# Refining a minibinder against a bacterial NAD(P)-binding domain protein

The starting design is a 70-residue helical minibinder that lays its second helix across a bacterial NAD(P)-binding domain-containing protein, with helices 1 and 3 touching at the margins. All structures and effects on binding described here are computed predictions, not measurements.

Target sequence: MPALVVGADTPQGAKIIDALTQRDGDLRAFVSTSDARGHLLARGIPAANGDVSDGSHVGGAAYGAFCVICVSTATHDERERAFAGTPEAVVAQWADGFKDAGVARIIWVSCDDVDGSALADIGAEFVSIVFDKTAPSRVLHLVDADTV

Starting binder: SNEEVEAVVERLAAEWGLNKDEKWELSVVSHVLARKKDAEEARSQLREGIPALSEEQIERVVAAIEELLQ

Co-folded model of the target and the binder:
Amino acid sequence: MPALVVGADTPQGAKIIDALTQRDGDLRAFVSTSDARGHLLARGIPAANGDVSDGSHVGGAAYGAFCVICVSTATHDERERAFAGTPEAVVAQWADGFKDAGVARIIWVSCDDVDGSALADIGAEFVSIVFDKTAPSRVLHLVDADTV
Amino acid sequence: SNEEVEAVVERLAAEWGLNKDEKWELSVVSHVLARKKDAEEARSQLREGIPALSEEQIERVVAAIEELLQ
Repeated sequence: MPALVVGADTPQGAKIIDALTQRDGDLRAFVSTSDARGHLLARGIPAANGDVSDGSHVGGAAYGAFCVICVSTATHDERERAFAGTPEAVVAQWADGFKDAGVARIIWVSCDDVDGSALADIGAEFVSIVFDKTAPSRVLHLVDADTV
Repeated sequence: SNEEVEAVVERLAAEWGLNKDEKWELSVVSHVLARKKDAEEARSQLREGIPALSEEQIERVVAAIEELLQ
């Protein structure tokens, strides 16, 4: 089952990507720059780059994914605000995109105080974890869990 | 519909021999275009994301998706 990491180019997202390479399932990434995309492509990981506040773009990348992993750190770049003016508004953009894409599971990886609760109400299985040294391993388990 | 968009993507990817990464990028851009209806954005995304595509191939993507929207 395909998994998408939004914020794959953040420090926390990079560790999650590394853990998810242990799976046989498809892994995909959404990143903020073409340079970050190029680094992931060189590792054999499909990646799209764009403005994270663009829920249509993030949602388009999520089409066909079973699970999306959302790293709260990705909402902090003030240069990525063309479609939403605050971190929570960015999360709302993601929620709209994932609902349209029909995503089945969302893992919110909380690295700060940003409120991810907009993702809990779109009809997908939703789990929130706090990022720490064990979080990449816990994400790996949650992606393939029967239910959350 | 998302299924019609994917059918276009599968056909063009097969015709052009796109690799896995290129096919997925084509899928992302095609779904965005179908939703936002912004052809100039789609052209820019395709140029950046699949540099091997010719301008004629890019126009075929846009035309095919816009035909679905009519």

Near the beginning of helix 2, the binder's D21 lies against target L41 and P46, W24 sits among target R28, P46, A47, A48 and A61, and E25 forms a salt bridge with target R37. Farther along, V28 covers target G60 and A61, H31 meets target Y63, and V32 meets target H57. The binder's R35 and K36 then pair with target D100 and D54, respectively.

Each round modifies the reference, the best design so far, which is initially the starting design.

## Helix 2 and its flanks

Round 1 tests E25P, and predicted affinity decreases. The salt bridge to target R37 disappears, and binder D21 and R35 lose their packing against target P46 and D100. Proline also lacks the amide hydrogen a helix uses, so both charge and backbone geometry may contribute.

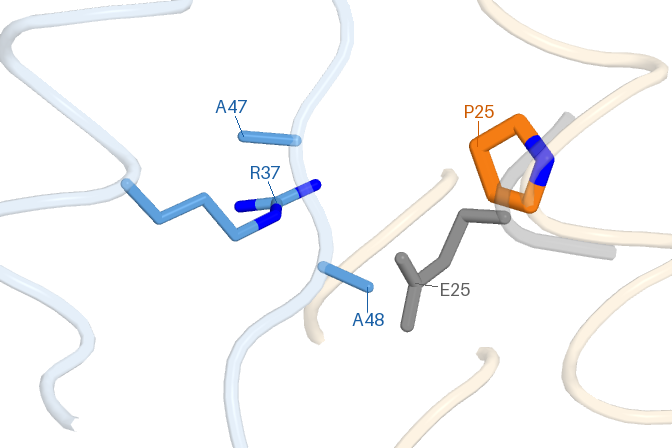
E25P with target R37, A47 and A48; the old side chain is gray, the new one orange and the target residues blue. Dashes in these pictures mark polar contacts in a single prediction; the text goes by what most predictions agree on, which may be fewer bonds.

In round 2, E6K+Q45K ranks about the same and is not kept. Binder position 6 draws back from target Y63, while K45 settles against target H57, which the glutamine only grazed. These shifts may cancel, or both may be unimportant.

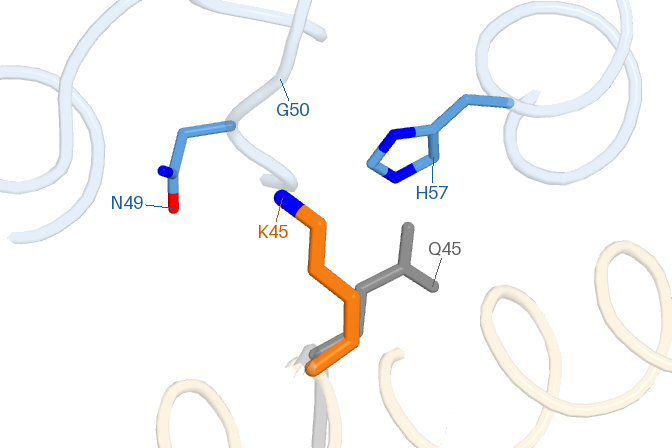
Q45K with target N49, G50 and H57.

E41I, in round 3, is disfavored by the calculation. The binder's E41 lies near target D54, so removing its charge might be expected to relieve repulsion. The isoleucine finds no lasting contact, however, and the contacts do not explain the decline.

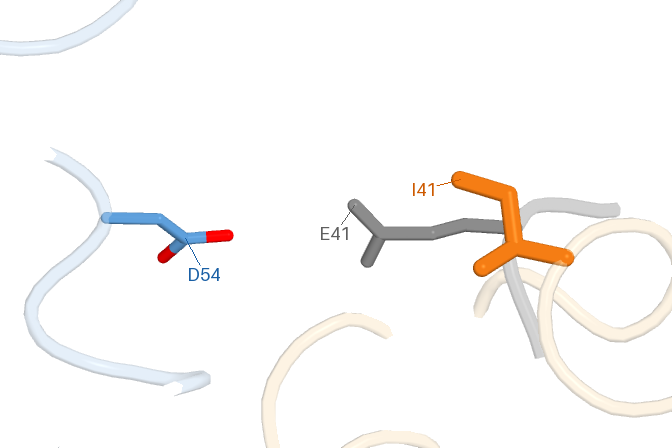
E41I with target D54.

Round 4 combines W24V+H31I and ranks far worse. The model can no longer place the binder with confidence. Valine probably cannot fill the broad site around target P46 and A61 that tryptophan occupied, but replacing the histidine beside target Y63 may also matter.

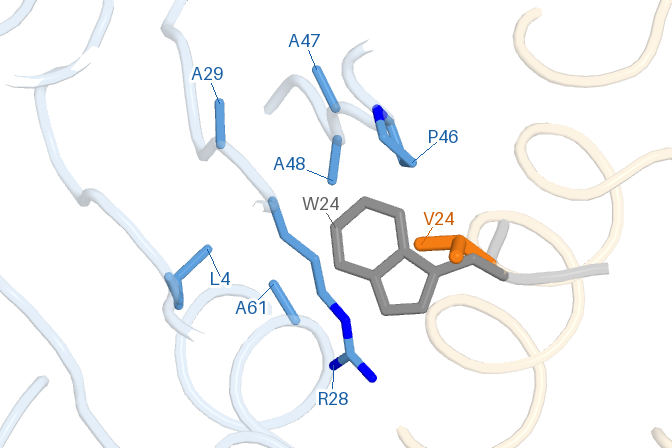
W24V with nearby target residues, including R28, P46, A47, A48 and A61.

## Helix 1 and positions outside the contact surface

In round 5, W16F+A52V is predicted to strengthen binding and becomes the reference. Neither position, one in helix 1 and one in a loop, has a persistent target contact before or after. The replacements may adjust the binder's own packing, but their contributions cannot be separated.

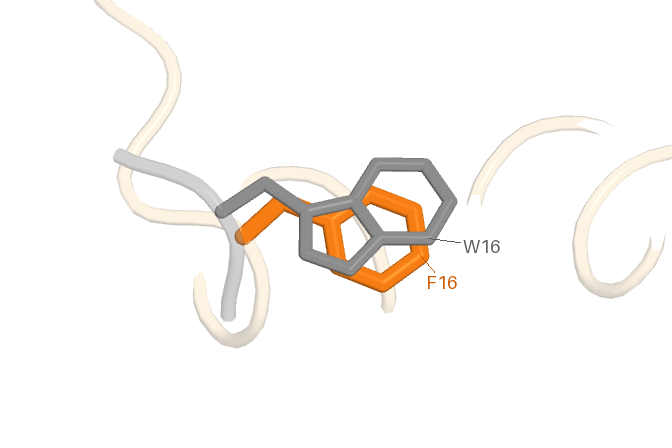
W16F, with no target residue close enough to be drawn.

With E6K+K20N in round 6, predicted affinity decreases sharply. Binder position 6 leaves target Y63, position 20 trades a salt bridge with target D26 for a glancing touch on target R28, and binder R35 comes away from target S56. E6K was tolerated in round 2, which suggests a role for K20N or the combination, although the background also differs.

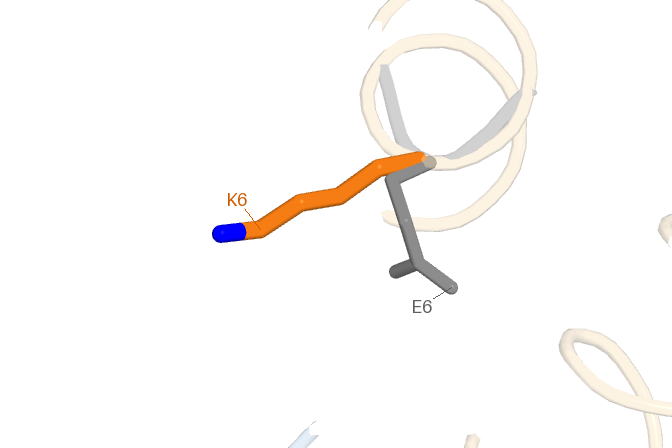
E6K, with the old binder laid onto the new pose and no target residue near enough to draw.

## Along helix 2 and the adjoining helix 3

Round 7 introduces W24F, which ranks better and is carried forward. Phenylalanine retains the contacts with target R28, P46, A47 and A61, while binder V28 takes over target A48. Binder K20 and D21 gain packing against target P46 and L41, suggesting that the smaller ring lets the helix settle more snugly. K20 also loses its salt bridge with target D26, so that pair appears dispensable here.

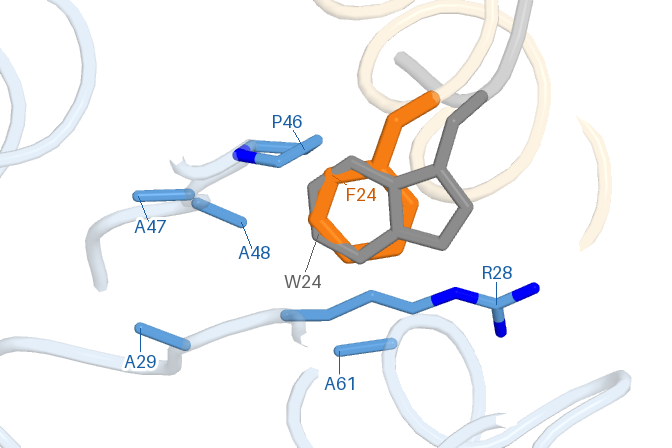
W24F among target R28, A29, P46, A47, A48 and A61.

G49D, in round 8, is predicted to weaken binding. This helix 3 position keeps its backbone hydrogen bond to target R37, and the aspartate adds packing against the same arginine. The contacts offer no reason for the loss, though glycine may suit the local backbone better.

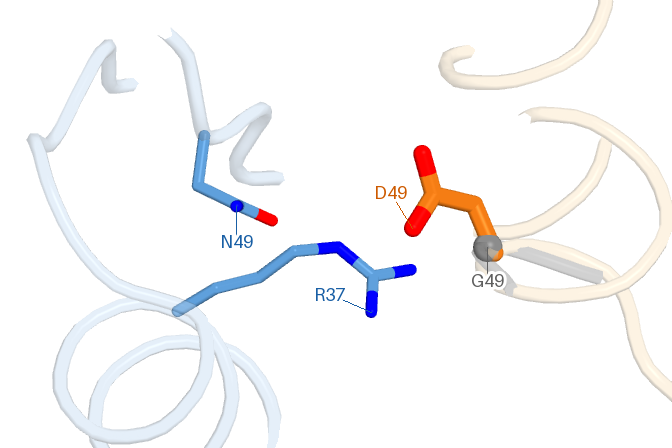
G49D with target R37 and N49.

Round 9 tests K36Y, and the calculation strongly disfavors it. Lysine paired with target D54 and lay against target S56, whereas tyrosine holds no stable contact. This acidic spot on a target loop appears to call for a positive partner.

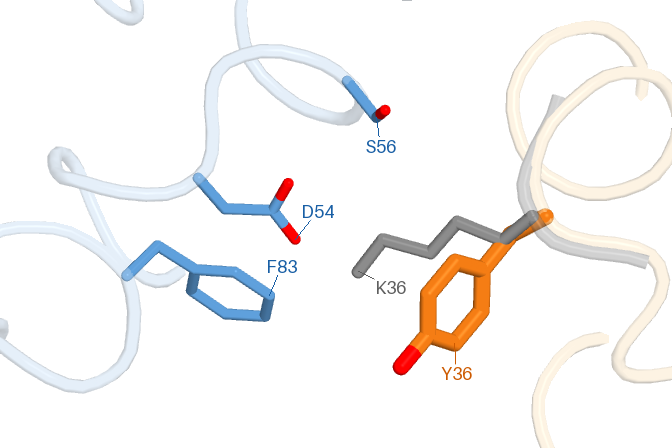
K36Y with target D54, S56 and F83.

The neighboring replacement R35I, in round 10, leaves predicted affinity essentially unchanged, and the reference keeps its arginine. Isoleucine gives up the salt bridge and packing with target D100 and only brushes target S56. Adjacent salt bridges can thus carry very different weight in a prediction.

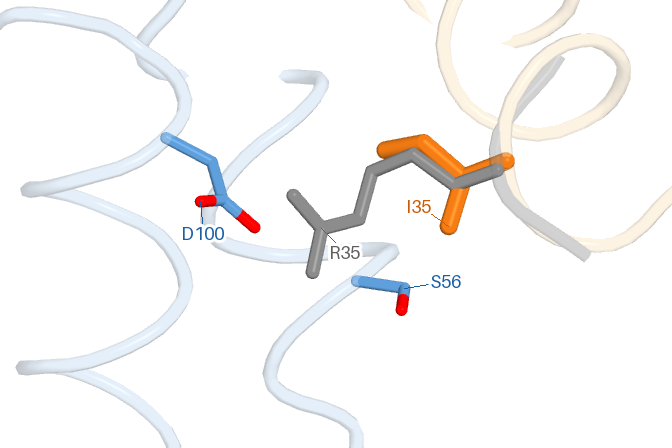
R35I with target S56 and D100.

In round 11, F24M makes the design much less likely to bind, by the model. No reliable bound arrangement emerges. Methionine is hydrophobic but flexible, so the site formed by target R28, P46, A47 and A61 seems to need the flat, rigid surface of a ring.

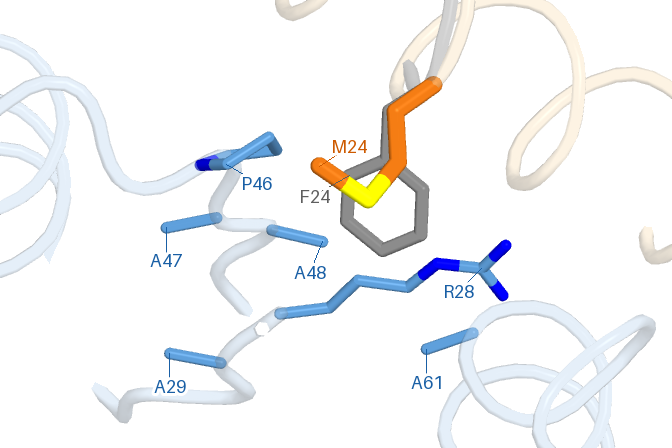
F24M laid onto the earlier design's pose, with target residues including R28, P46, A47 and A61.

E25A+V28Q ranks worse in round 12. Glutamine preserves the valine's contacts with target A48, G60 and A61 and adds a hydrogen bond to the backbone of target H57, a residue to which binder E41 now also bonds. Alanine, however, forfeits the salt bridge to target R37. That loss, or the cost of burying a polar amide, may outweigh the new bonds.

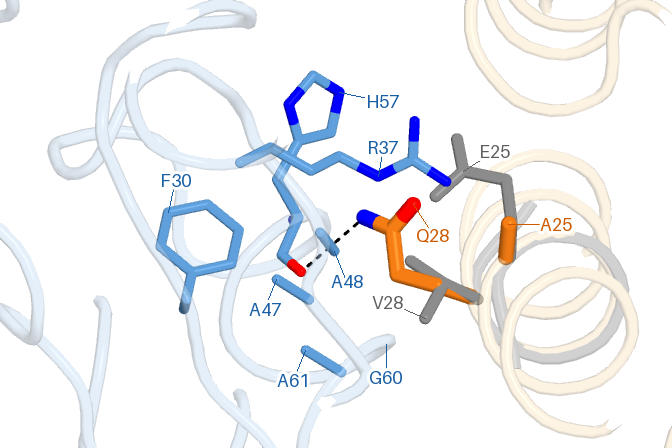
E25A+V28Q with target residues including R37, A48, H57, G60 and A61.

Round 13 pairs V28S+K36R, and predicted affinity falls steeply. The binder's placement becomes uncertain. Arginine preserves the charge that faced target D54, so the small, polar serine at a nonpolar contact is the likelier cause, but neither replacement is tested alone.

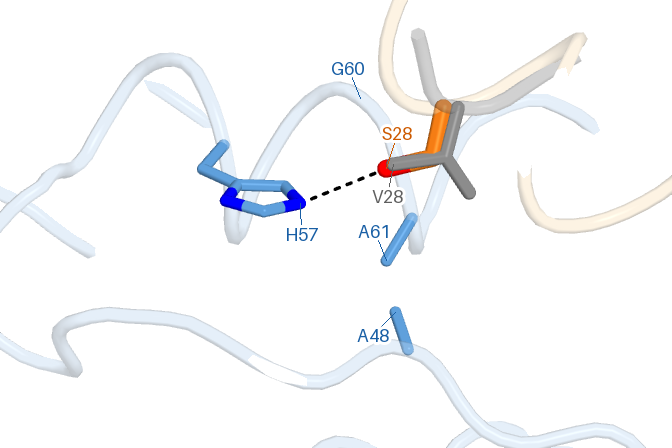
V28S with target A48, H57, G60 and A61.

## The ends and middle of the binding face

D21L, in round 14, is favored by the calculation and joins the reference. Aspartate touched only target L41 in the preceding reference, whereas leucine extends over L41, G44, I45 and P46. This target patch is largely nonpolar, so leucine probably covers it without the cost of stripping water from a charge.

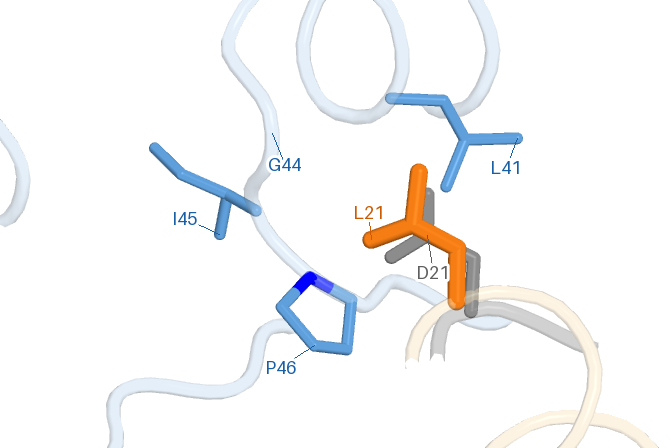
D21L with target L41, G44, I45 and P46.

Round 15 tries N2K+L21A, which ranks level with the reference and is not adopted. Lysine keeps the asparagine's contact with target Y63 and its hydrogen bond to the backbone of target D100, and adds packing and a salt bridge with that aspartate. Alanine reaches only target P46. A gain at one site may offset a loss at the other.

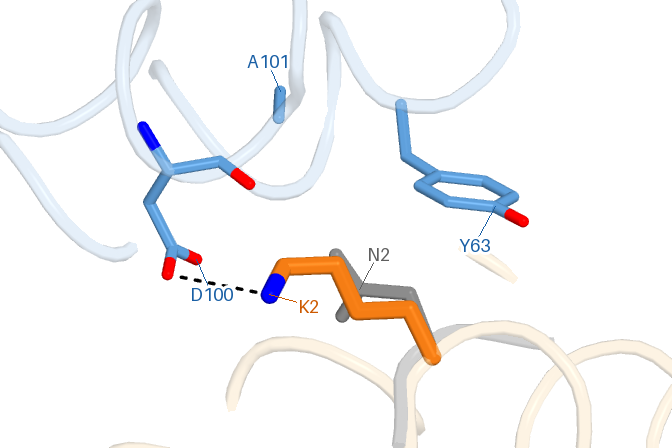
N2K with target Y63, D100 and A101.

In round 16, K20L+E25K is predicted to weaken binding greatly, and the model finds no convincing complex. Binder K20 only skimmed target G44 and P46, while E25 paired with target R37. Placing a positive charge opposite that arginine is a plausible cause, though K20L may contribute.

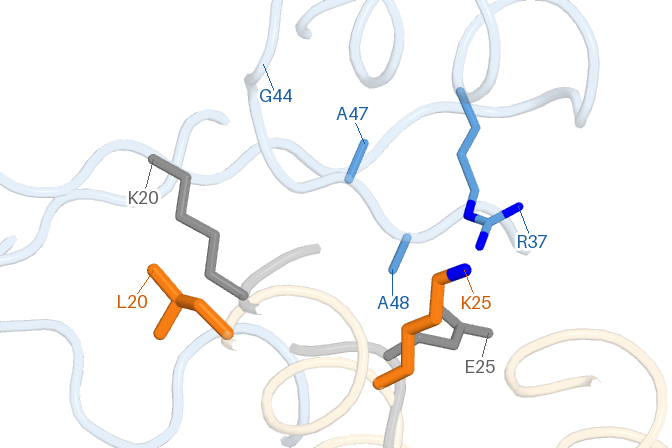
K20L+E25K with target R37, G44, A47 and A48.

V28A+H31R ranks far worse in round 17, again without a dependable docked position. Alanine would cover less of target A48, G60 and A61, and arginine may fit against target Y63 less well than histidine. Either or both could be responsible.

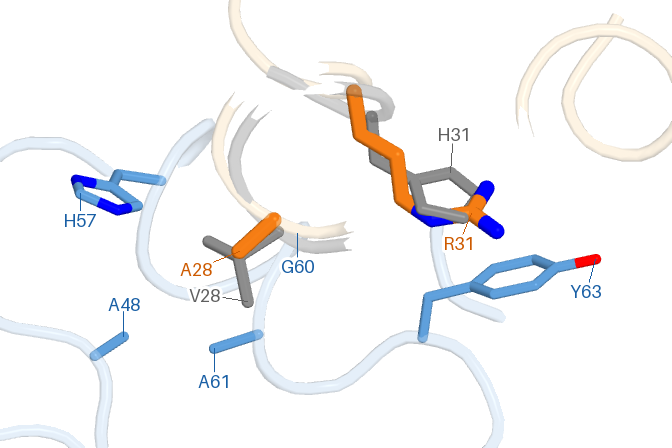
V28A+H31R with target A48, H57, G60, A61 and Y63.

In round 18, F24Y+Q45K makes little difference to predicted affinity, so the reference stands. Tyrosine keeps the phenylalanine's contacts and adds a hydrogen bond to the backbone of target A61, while binder position 45 stays at the fringe of target H57. The result fits a preference for an aromatic ring, with no evident benefit from the hydroxyl.

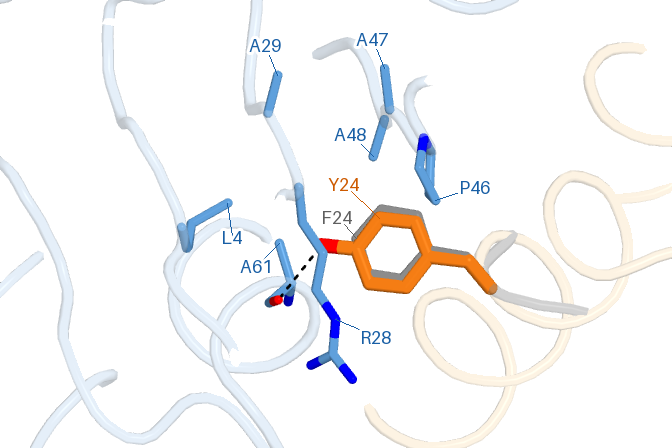
F24Y with target residues including R28, P46, A47 and A61.

Round 19 tests N2Y+K36Y, which the calculation strongly disfavors. Binder Y2 still meets target Y63 but loses the hydrogen bond to target D100. Binder Y36 loses target D54 and S56 and keeps only a faint contact with target F83. Since K36Y alone caused a large drop in round 9, it may account for this one.

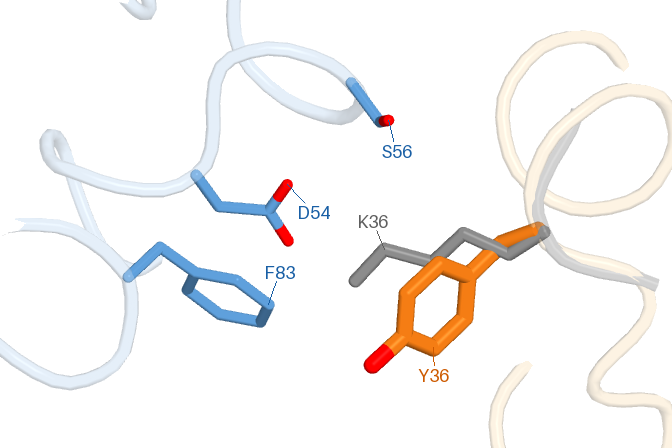
K36Y beside target D54, S56 and F83.

## What the target asks of a binder

The best design carries W16F+D21L+W24F+A52V. It ranks far better than the starting design, and its interface is predicted with confidence.

Final binder: SNEEVEAVVERLAAEFGLNKLEKFELSVVSHVLARKKDAEEARSQLREGIPVLSEEQIERVVAAIEELLQ

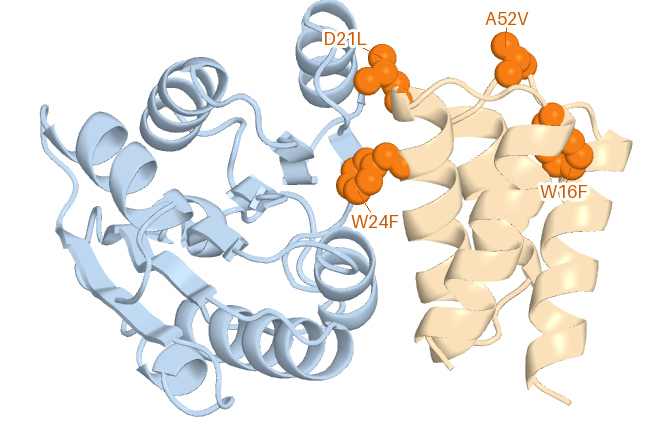
The whole final complex, with the target pale blue, the binder pale orange and side chains that differ from the start as orange spheres.

The predictions favor an interface carried by binder helix 2. Position 24 needs an aromatic ring against target R28, P46, A47 and A61, with phenylalanine preferred to tryptophan and tyrosine apparently tolerated. Leucine at binder position 21 suits the nonpolar patch around target L41 and I45. The binder's V28 and H31 are best retained, although they were changed only in pairs of replacements. Away from the target, binder F16 and V52 are favored together.

Among the charges, the predictions favor glutamate at binder position 25, opposite target R37, and lysine at 36, opposite target D54. The salt bridge from binder R35 matters less. They disfavor nonaromatic side chains at 24, proline at 25, tyrosine at 36, isoleucine at 41 and aspartate at 49, and they suggest avoiding a neutral or positive residue at 25 and a smaller or polar one at 28.